# Designing an antibody Fv against an Accumulibacter transcriptional regulator

The target was a transcriptional regulator from Accumulibacter sp., or possibly one domain of it. The binding site covered its first helix, the following turn, parts of the later helices and the C-terminal tail.

Target sequence: MNWPSLIQDLIGSGLTQAQIAARVDTGQSHISELYRGGRKQPGWSLGERLISLHRERCGKTEQAAA

Starting Fv: VH: QVQLVQSGAEVKKPGSSVKVSCKASGGTISKSTVSWVRQAPGQGLEWMGWIDPDDGVTNYAQKFQGRVIITADESSNTAYMELNSLKSEDTAVYYCAKRAYVSSYLSGSSSNSGLGIWGQGTMVTVSS VL: DIVLTQTPLSLPVSLGDQASISCRSSQSLVYFGGKTFFHWYLQKPGQSPKLLIYKVSNRASGVPDRFSGSGSGTDFTLKISRVEAEDLGVYFCSQDHPDLPYTFGAGTKLELK

A model of the two together, with the target as the first chain:
Amino acid sequence: MNWPSLIQDLIGSGLTQAQIAARVDTGQSHISELYRGGRKQPGWSLGERLISLHRERCGKTEQAAA
Amino acid sequence: QVQLVQSGAEVKKPGSSVKVSCKASGGTISKSTVSWVRQAPGQGLEWMGWIDPDDGVTNYAQKFQGRVIITADESSNTAYMELNSLKSEDTAVYYCAKRAYVSSYLSGSSSNSGLGIWGQGTMVTVSS
Amino acid sequence: DIVLTQTPLSLPVSLGDQASISCRSSQSLVYFGGKTFFHWYLQKPGQSPKLLIYKVSNRASGVPDRFSGSGSGTDFTLKISRVEAEDLGVYFCSQDHPDLPYTFGAGTKLELK
């Protein structure tokens, strides 16, 4: 998983880092660490919540209306 | 493609309020923030604030804090901007705009993150 | 707020000229998403602004390759290799990181001599 790229997509949709953290029930500093990159990985549950939020917010199939 | 269609031009007296609508068609008002940007005649662009329609969170430019209310109604696929206590210097074209959405994570390509979708603009004239 | 200063404010050209527009931010954008949230817009008379270049150097859909963007930190540049009549209008730089107030440069009017 490329966590910095996933976080960047969410921010690119207009979400603040605080909004992301609230949506996935974690601290803003944790989102900031994942966004900055490196080898940091979320736990399984947080990772699933981030992937679900990304699919819901940024998923191509649900947004391809026209 | 998402298109943003705004309500018609308005003429207002000082001290009154205006509410401009911004309806999405060909897609959803949600899933990215909606910004409001105004432009006085012959002048540049001025960001007023945004709303995230998914959770109702707003952010207002400090200049407009206390005078502007931005809302969104997902059921009507419409965002609104209300500006209170109008003054002559509020005469401007008011635009709604959304970030263009393209996921880079799953496709491996860079996404658009700028304001890629703009409404046609709504002229608001404030005169006595 | 991050202040974006554009130069020049007016740029008279002949068709076929090369054009260059500068945008300087009051703070380095490195700590605010770097290049991700810096963009250029073109507004033609009577029209809404249109996204031209996103993330400093990426052309929006339908934008011809005579437009190029570059820069980092505080200094950003938009270049047009050969100006055509359809390129005339007002160019705005912008910073739009969601954690910050969005800001625009004052605009550069590209116009015929």

Numbering runs sequentially along each chain rather than following an antibody scheme. Binder residues carry VH or VL, and residues without a chain label belong to the target. All structures and binding effects here came from prediction, not experiment.

At the start, VH T33 and VL P98 lay against the turn around G14, and VL D99 hydrogen-bonded to Q17. Aspartates in CDR-H2 formed salt bridges with R23 and R57, while CDR-H3 reached D9.

## VH S32P + VL G33S

This candidate was predicted to bind far more weakly, so the starting design remained the baseline. VH S32 in CDR-H1 had rested against S13, and VL G33 in CDR-L1 had grazed Y35. The candidate could not be placed reliably on the target. Adding proline and removing glycine both restrict the backbone, so either could have distorted a loop.

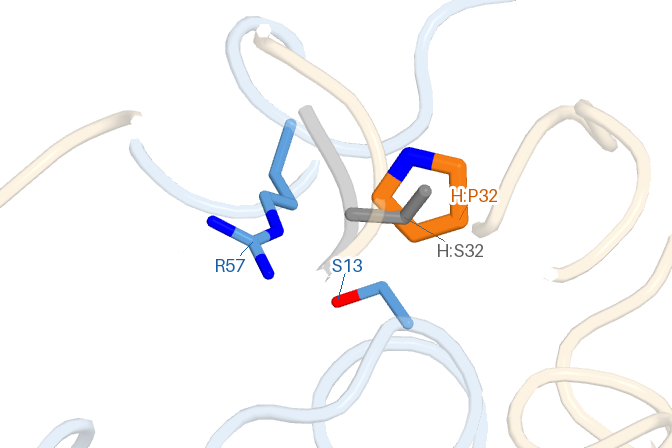
VH S32P overlaid on the earlier pose near S13 and R57, with the old side chain gray, the new one orange and target residues blue. In every panel, a dashed line is a polar contact in that particular model; the description keeps to bonds found in a majority of the models.

## VH D55W + VH G116R

Predicted binding was improved, and the pair became the baseline. In CDR-H2, VH D55 had made a hydrogen bond to Q19 and a salt bridge to R23. Tryptophan instead lay against L15, R23 and L53, suggesting that covering this partly hydrophobic patch outweighed the loop's lost contacts with Q19. VH R99 also traded packing against S13 for a hydrogen bond to the G12 backbone. VH R116 in CDR-H3 made no consistent contact, but may have contributed indirectly.

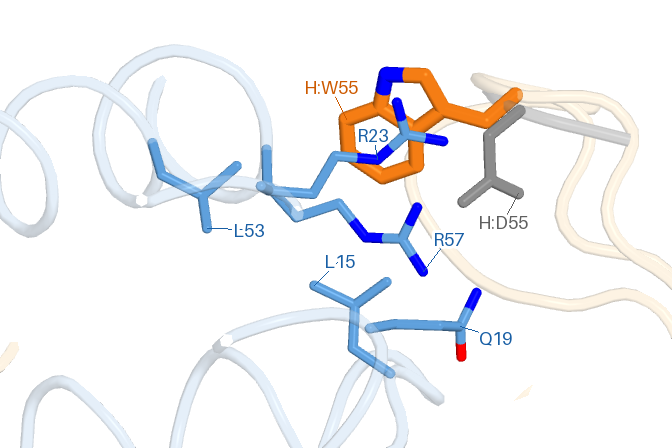
VH D55W beside L15, Q19, R23, L53 and R57.

## VL D99S

Predicted affinity was much lower, and the change was dropped. VL D99 in CDR-L3 had touched T16 and hydrogen-bonded to the backbone and side chain of Q17. With serine, no dependable binding mode emerged. Aspartate suits the exposed backbone NH groups at the start of a helix, and serine probably lacked the reach and charge to replace it.

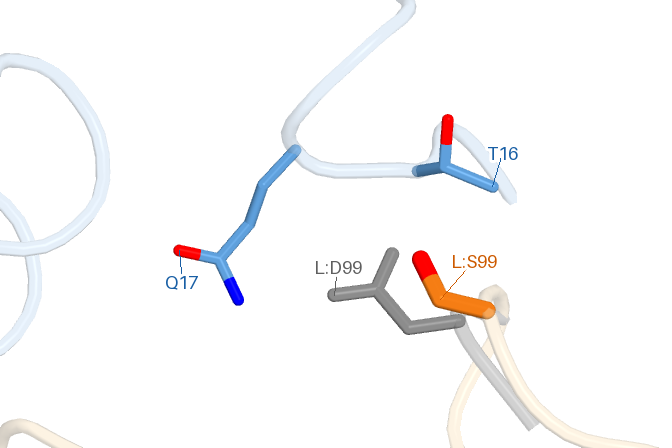
VL D99S overlaid on the earlier pose at T16 and Q17.

## VH S32D + VL F37I

The result was a far poorer predicted binder and was not kept. VH S32 had contacted S13, and VL F37 in CDR-L1 had contacted I11, but the new arrangement was uncertain. A partly buried charge or the loss of an aromatic ring could have been responsible.

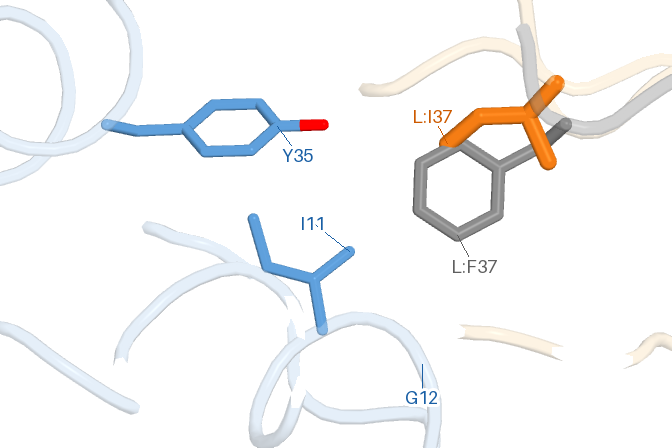
VL F37I overlaid on the earlier pose near I11, G12 and Y35.

## VH S111H + VL Y31W

These changes were predicted to be very harmful and were discarded. VH S111 in CDR-H3 had only brushed Q8 and D9, as VL Y31 in CDR-L1 had brushed R36. Both replacements were larger, but with no trustworthy model of the complex, those light contacts did not explain the loss.

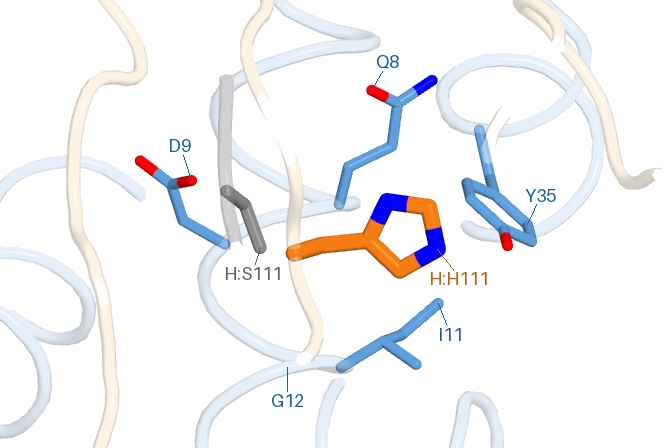
VH S111H with Q8, D9, I11, G12 and Y35.

## VH S104R + VH S111T

Predicted binding was sharply reduced, and the baseline stood. In that baseline, these CDR-H3 serines only skimmed the target, VH S104 at D9 and E62 and VH S111 at Q8 and D9. Arginine might seem suited to such acidic neighbors, yet the candidate had no reliable placement and the cause remained unclear.

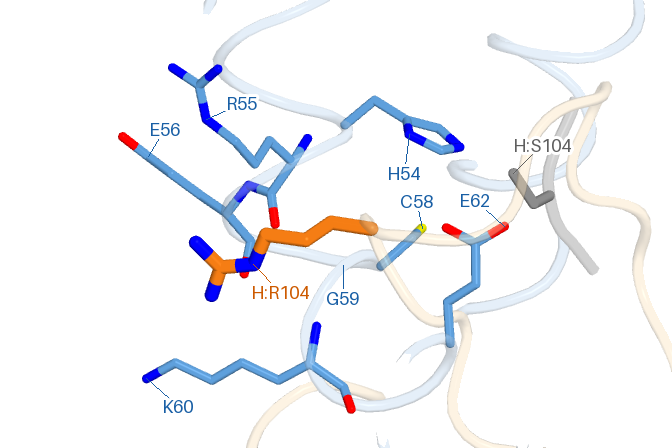
VH S104R overlaid on the earlier pose near H54, E56, C58, K60 and E62.

## VH T33I + VH S104G

This pair was rejected for much lower predicted affinity. VH T33 in CDR-H1 had made a backbone-to-backbone hydrogen bond with S13 and sat against G14. The new contacts could not be assigned. Isoleucine may have crowded the turn, or glycine may have loosened CDR-H3.

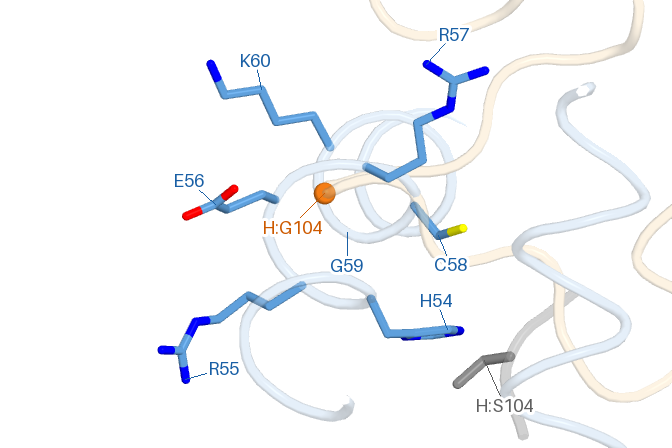
VH S104G overlaid on the earlier pose along H54 to K60.

## VL K35V

The candidate was predicted to bind more tightly and became the baseline. Lysine at this CDR-L1 position had made no lasting contact, whereas valine packed against Q8. A compact side chain probably settled against the first helix more easily than a long, flexible, charged one.

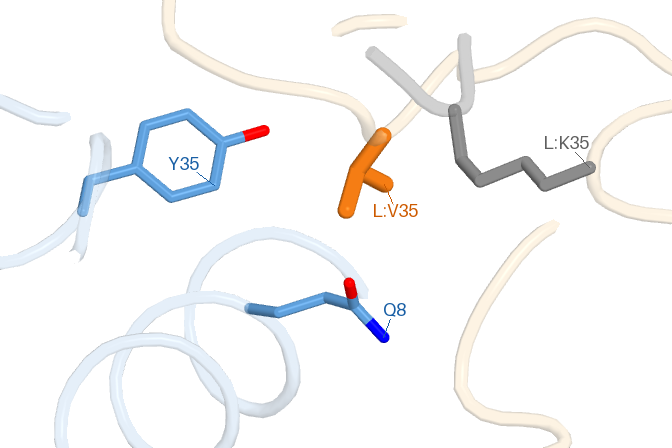
VL K35V next to Q8 and Y35.

## VH G27A + VH D52Y

Binding was predicted to be far weaker, so neither change was retained. VH G27 in CDR-H1 had scarcely reached A65, while VH D52 in CDR-H2 had formed a salt bridge with R57. The candidate's position on the target was unresolved. Replacing that charge pair with a bulky ring seemed the likelier cause, though it was not tested alone.

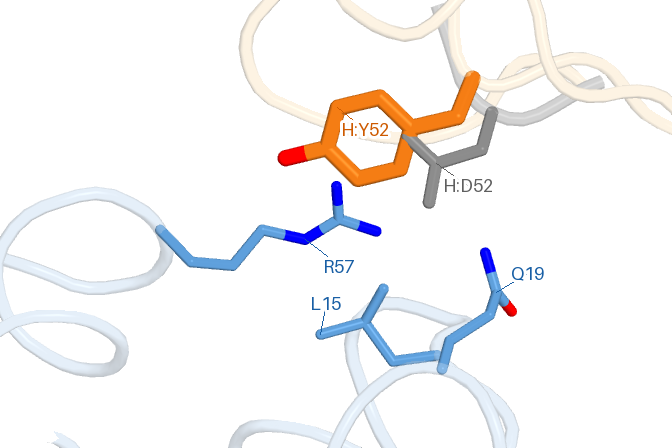
VH D52Y overlaid on the earlier pose near L15, Q19 and R57.

## VH W55Y + VL D99E

This was a poorer predicted binder, leaving the baseline in place. VH Y55 still covered L15 and R23. VL E99 kept T16 and the hydrogen bond to the Q17 backbone, but lost the bond to its side chain. Neighboring VL P98 lost contact with L15 and T16, suggesting that the longer glutamate displaced CDR-L3, although the tyrosine could also have mattered.

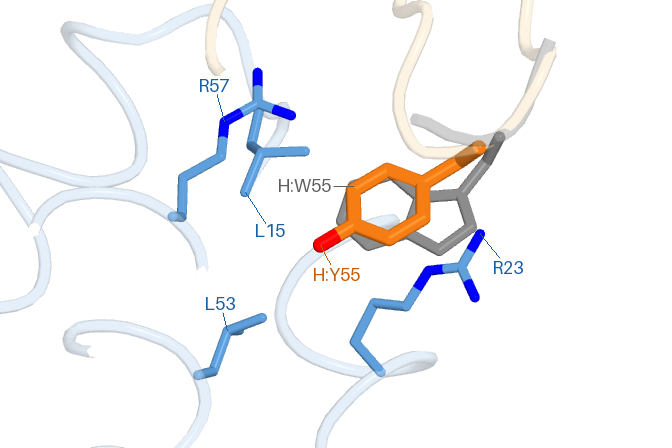
VH W55Y among L15, R23, L53 and R57.

## VH T33L + VH N112H

Predicted affinity fell steeply, and the pair was set aside. VH T33 had held S13 and G14, and VH N112 in CDR-H3 had rested on G12. No convincing complex was obtained. Target glycines allow a binder to approach very closely, so there may have been no room for larger side chains.

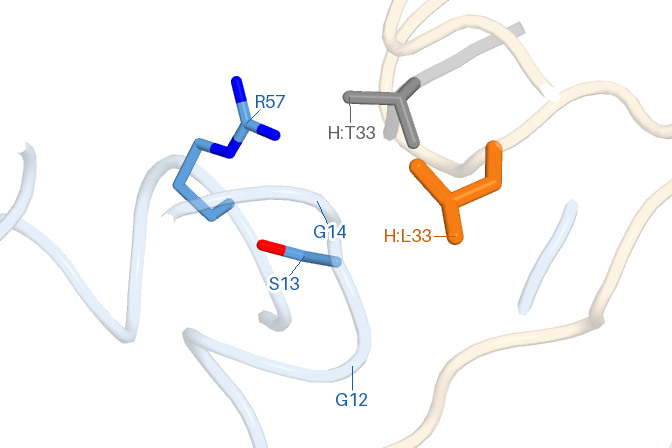
VH T33L with G12, S13, G14 and R57.

## VH K31Y + VL F37W

Together these were predicted to be helpful, and both entered the baseline. In CDR-H1, VH Y31 kept its backbone hydrogen bond to R57 and exchanged lysine's bond to the E56 backbone for packing against K60. VL W37 preserved the contacts with I11 and G12 and added a hydrogen bond to Y35, which a phenylalanine ring cannot donate. Either gain could have offset the loss of a backbone hydrogen bond from VH S104 to D9, a contact that came and went between models.

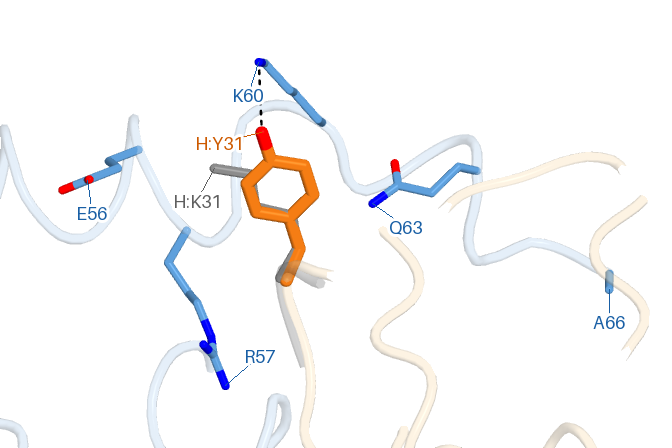
VH K31Y near E56, R57, K60, Q63 and A66.

## VL V35T

Predicted binding was essentially unchanged, and valine stayed. The similarly shaped threonine kept the packing against Q8 and added hydrogen bonds to Q8 and Y35, while VH S104 bonded to D9 again. The new bonds may merely have repaid the cost of removing water from polar groups.

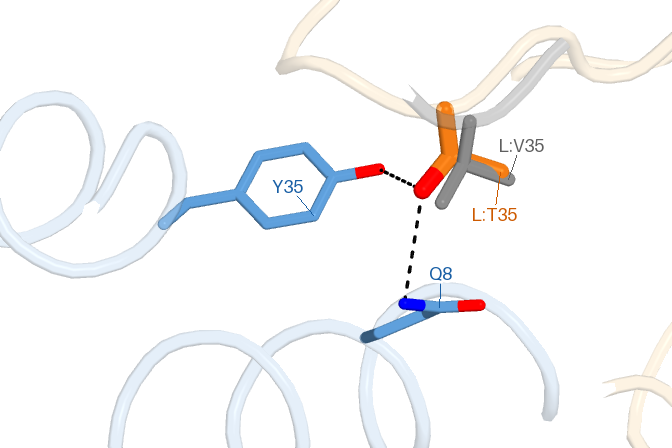
VL V35T beside Q8 and Y35.

## VH V102G + VH S113G

Predicted affinity was higher, making this the new baseline. In CDR-H3, VH V102 had grazed T61 and A64, and its replacement lightly touched D9, C58 and K60. VH G113 gave up serine's marginal contact with G12. The gains appeared nearby, where VH Y101 met K60 and VH I117 met A65. One or both glycines may have let the loop fit better against the tail.

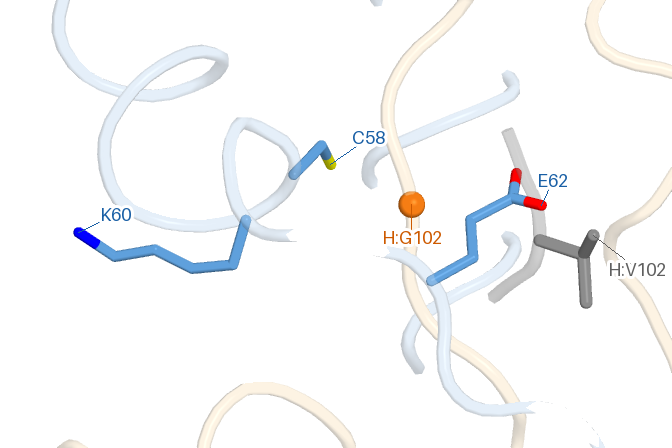
VH V102G near C58, K60 and E62, with the old binder overlaid on the new pose.

## VL F32V + VL D99N

This candidate was predicted to bind much more weakly and was dropped. VL F32 in CDR-L1 had lain against Y35 and R36, with its backbone hydrogen-bonded to Y35, and valine kept only the Y35 packing. VL N99 retained just the bond to the Q17 backbone, despite closely matching aspartate in size. The new tail contacts of VH Y101 and VH I117 also disappeared. Lost aromatic surface and lost charge were both plausible causes.

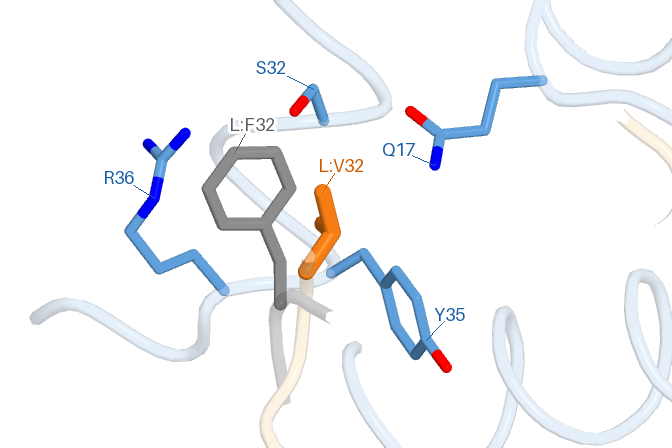
VL F32V with target residues Q17, S32, Y35 and R36.

## VH R116G + VL W37F

Restoring these starting residues was predicted to be highly harmful, so the baseline held. VH R116 had by now come to rest against A65, and with glycine both that contact and the one from VH I117 vanished. VL F37 still covered I11 and G12 but lost the hydrogen bond to Y35. At least one of the larger residues appeared to matter.

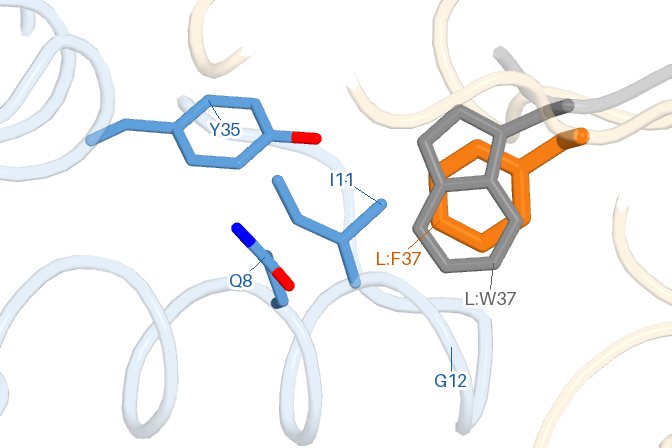
VL W37F beside Q8, I11, G12 and Y35.

## VH S111G

The change was predicted to be harmless but brought no clear benefit, and was not adopted. Serine's faint contact with E62 disappeared, VH I117 left A65, and VL K55 gained a hydrogen bond to Q8. The serine side chain apparently contributed little.

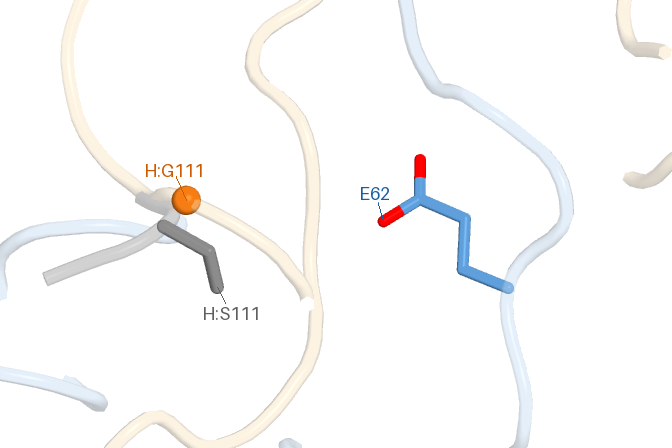
VH S111G near E62.

## VH G102I + VL D99L

Predicted binding was greatly reduced, and the baseline was kept. VH G102 had sat lightly against D9, C58 and K60, and VL D99 had engaged T16 and Q17. The new complex was too uncertain to interpret. Leucine's side chain cannot make aspartate's hydrogen bonds, and isoleucine may also have constrained CDR-H3.

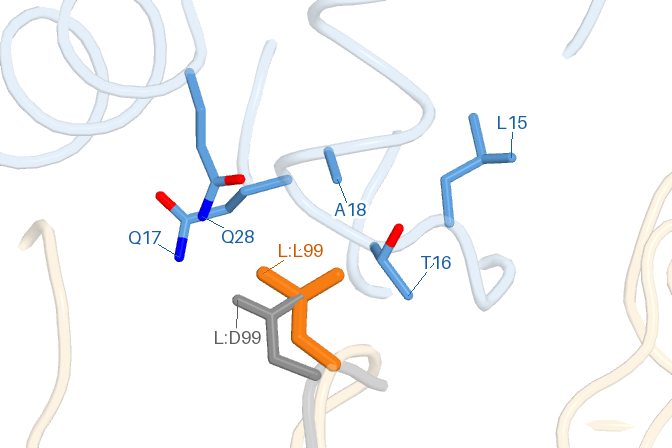
VL D99L overlaid on the earlier pose near L15, T16, Q17, A18 and Q28.

## The final design

The best design was the baseline reached with VH V102G + VH S113G, a far better predicted binder than the start. In full, it carried VH K31Y + VH D55W + VH V102G + VH S113G + VH G116R + VL K35V + VL F37W.

Final Fv: VH: QVQLVQSGAEVKKPGSSVKVSCKASGGTISYSTVSWVRQAPGQGLEWMGWIDPDWGVTNYAQKFQGRVIITADESSNTAYMELNSLKSEDTAVYYCAKRAYGSSYLSGSSSNGGLRIWGQGTMVTVSS VL: DIVLTQTPLSLPVSLGDQASISCRSSQSLVYFGGVTWFHWYLQKPGQSPKLLIYKVSNRASGVPDRFSGSGSGTDFTLKISRVEAEDLGVYFCSQDHPDLPYTFGAGTKLELK

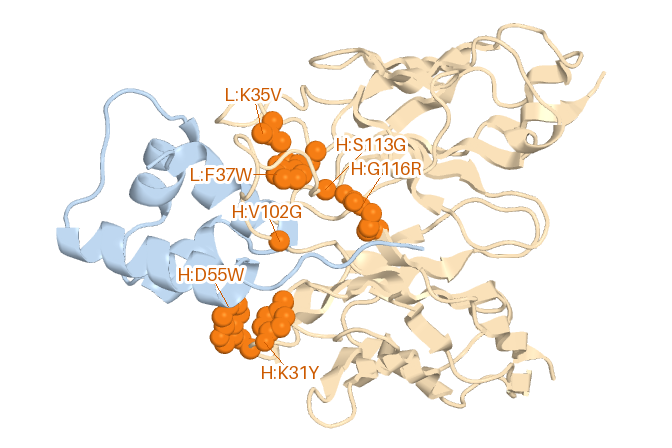
The final complex, with the target pale blue, the binder pale orange and side chains that differ from the start as orange spheres.

## What this target wants from a binder

The predictions favored a close fit around I11 to Q17, supplied by small residues at VH S32 and VH T33, hydrogen bonds from VH R99 to the target backbone, and packing from VH N112 and VL P98. The clearest preference was for aspartate at VL D99. Every candidate that replaced it had lower predicted affinity, although only serine was tested alone.

Around that core, the favored designs kept acidic VH D52 and VH D54 against R57 and a compact valine or threonine at VL position 35 against Q8. Aromatics covered the flanks, with VH W55 on the L15 and L53 patch, VH Y31 at K60, and VL F32 and VL W37 around Y35. CDR-H3 reached the tail with glycines at VH positions 102 and 113 and arginine at VH position 116. Most of these residues were changed in pairs, so their individual contributions remained uncertain.

The predictions argued against adding bulk beside the glycine-rich turn, removing the acids facing Q17 and R57, or shrinking the CDR-L1 aromatics. Extra hydrogen bonds alone did not guarantee higher predicted affinity.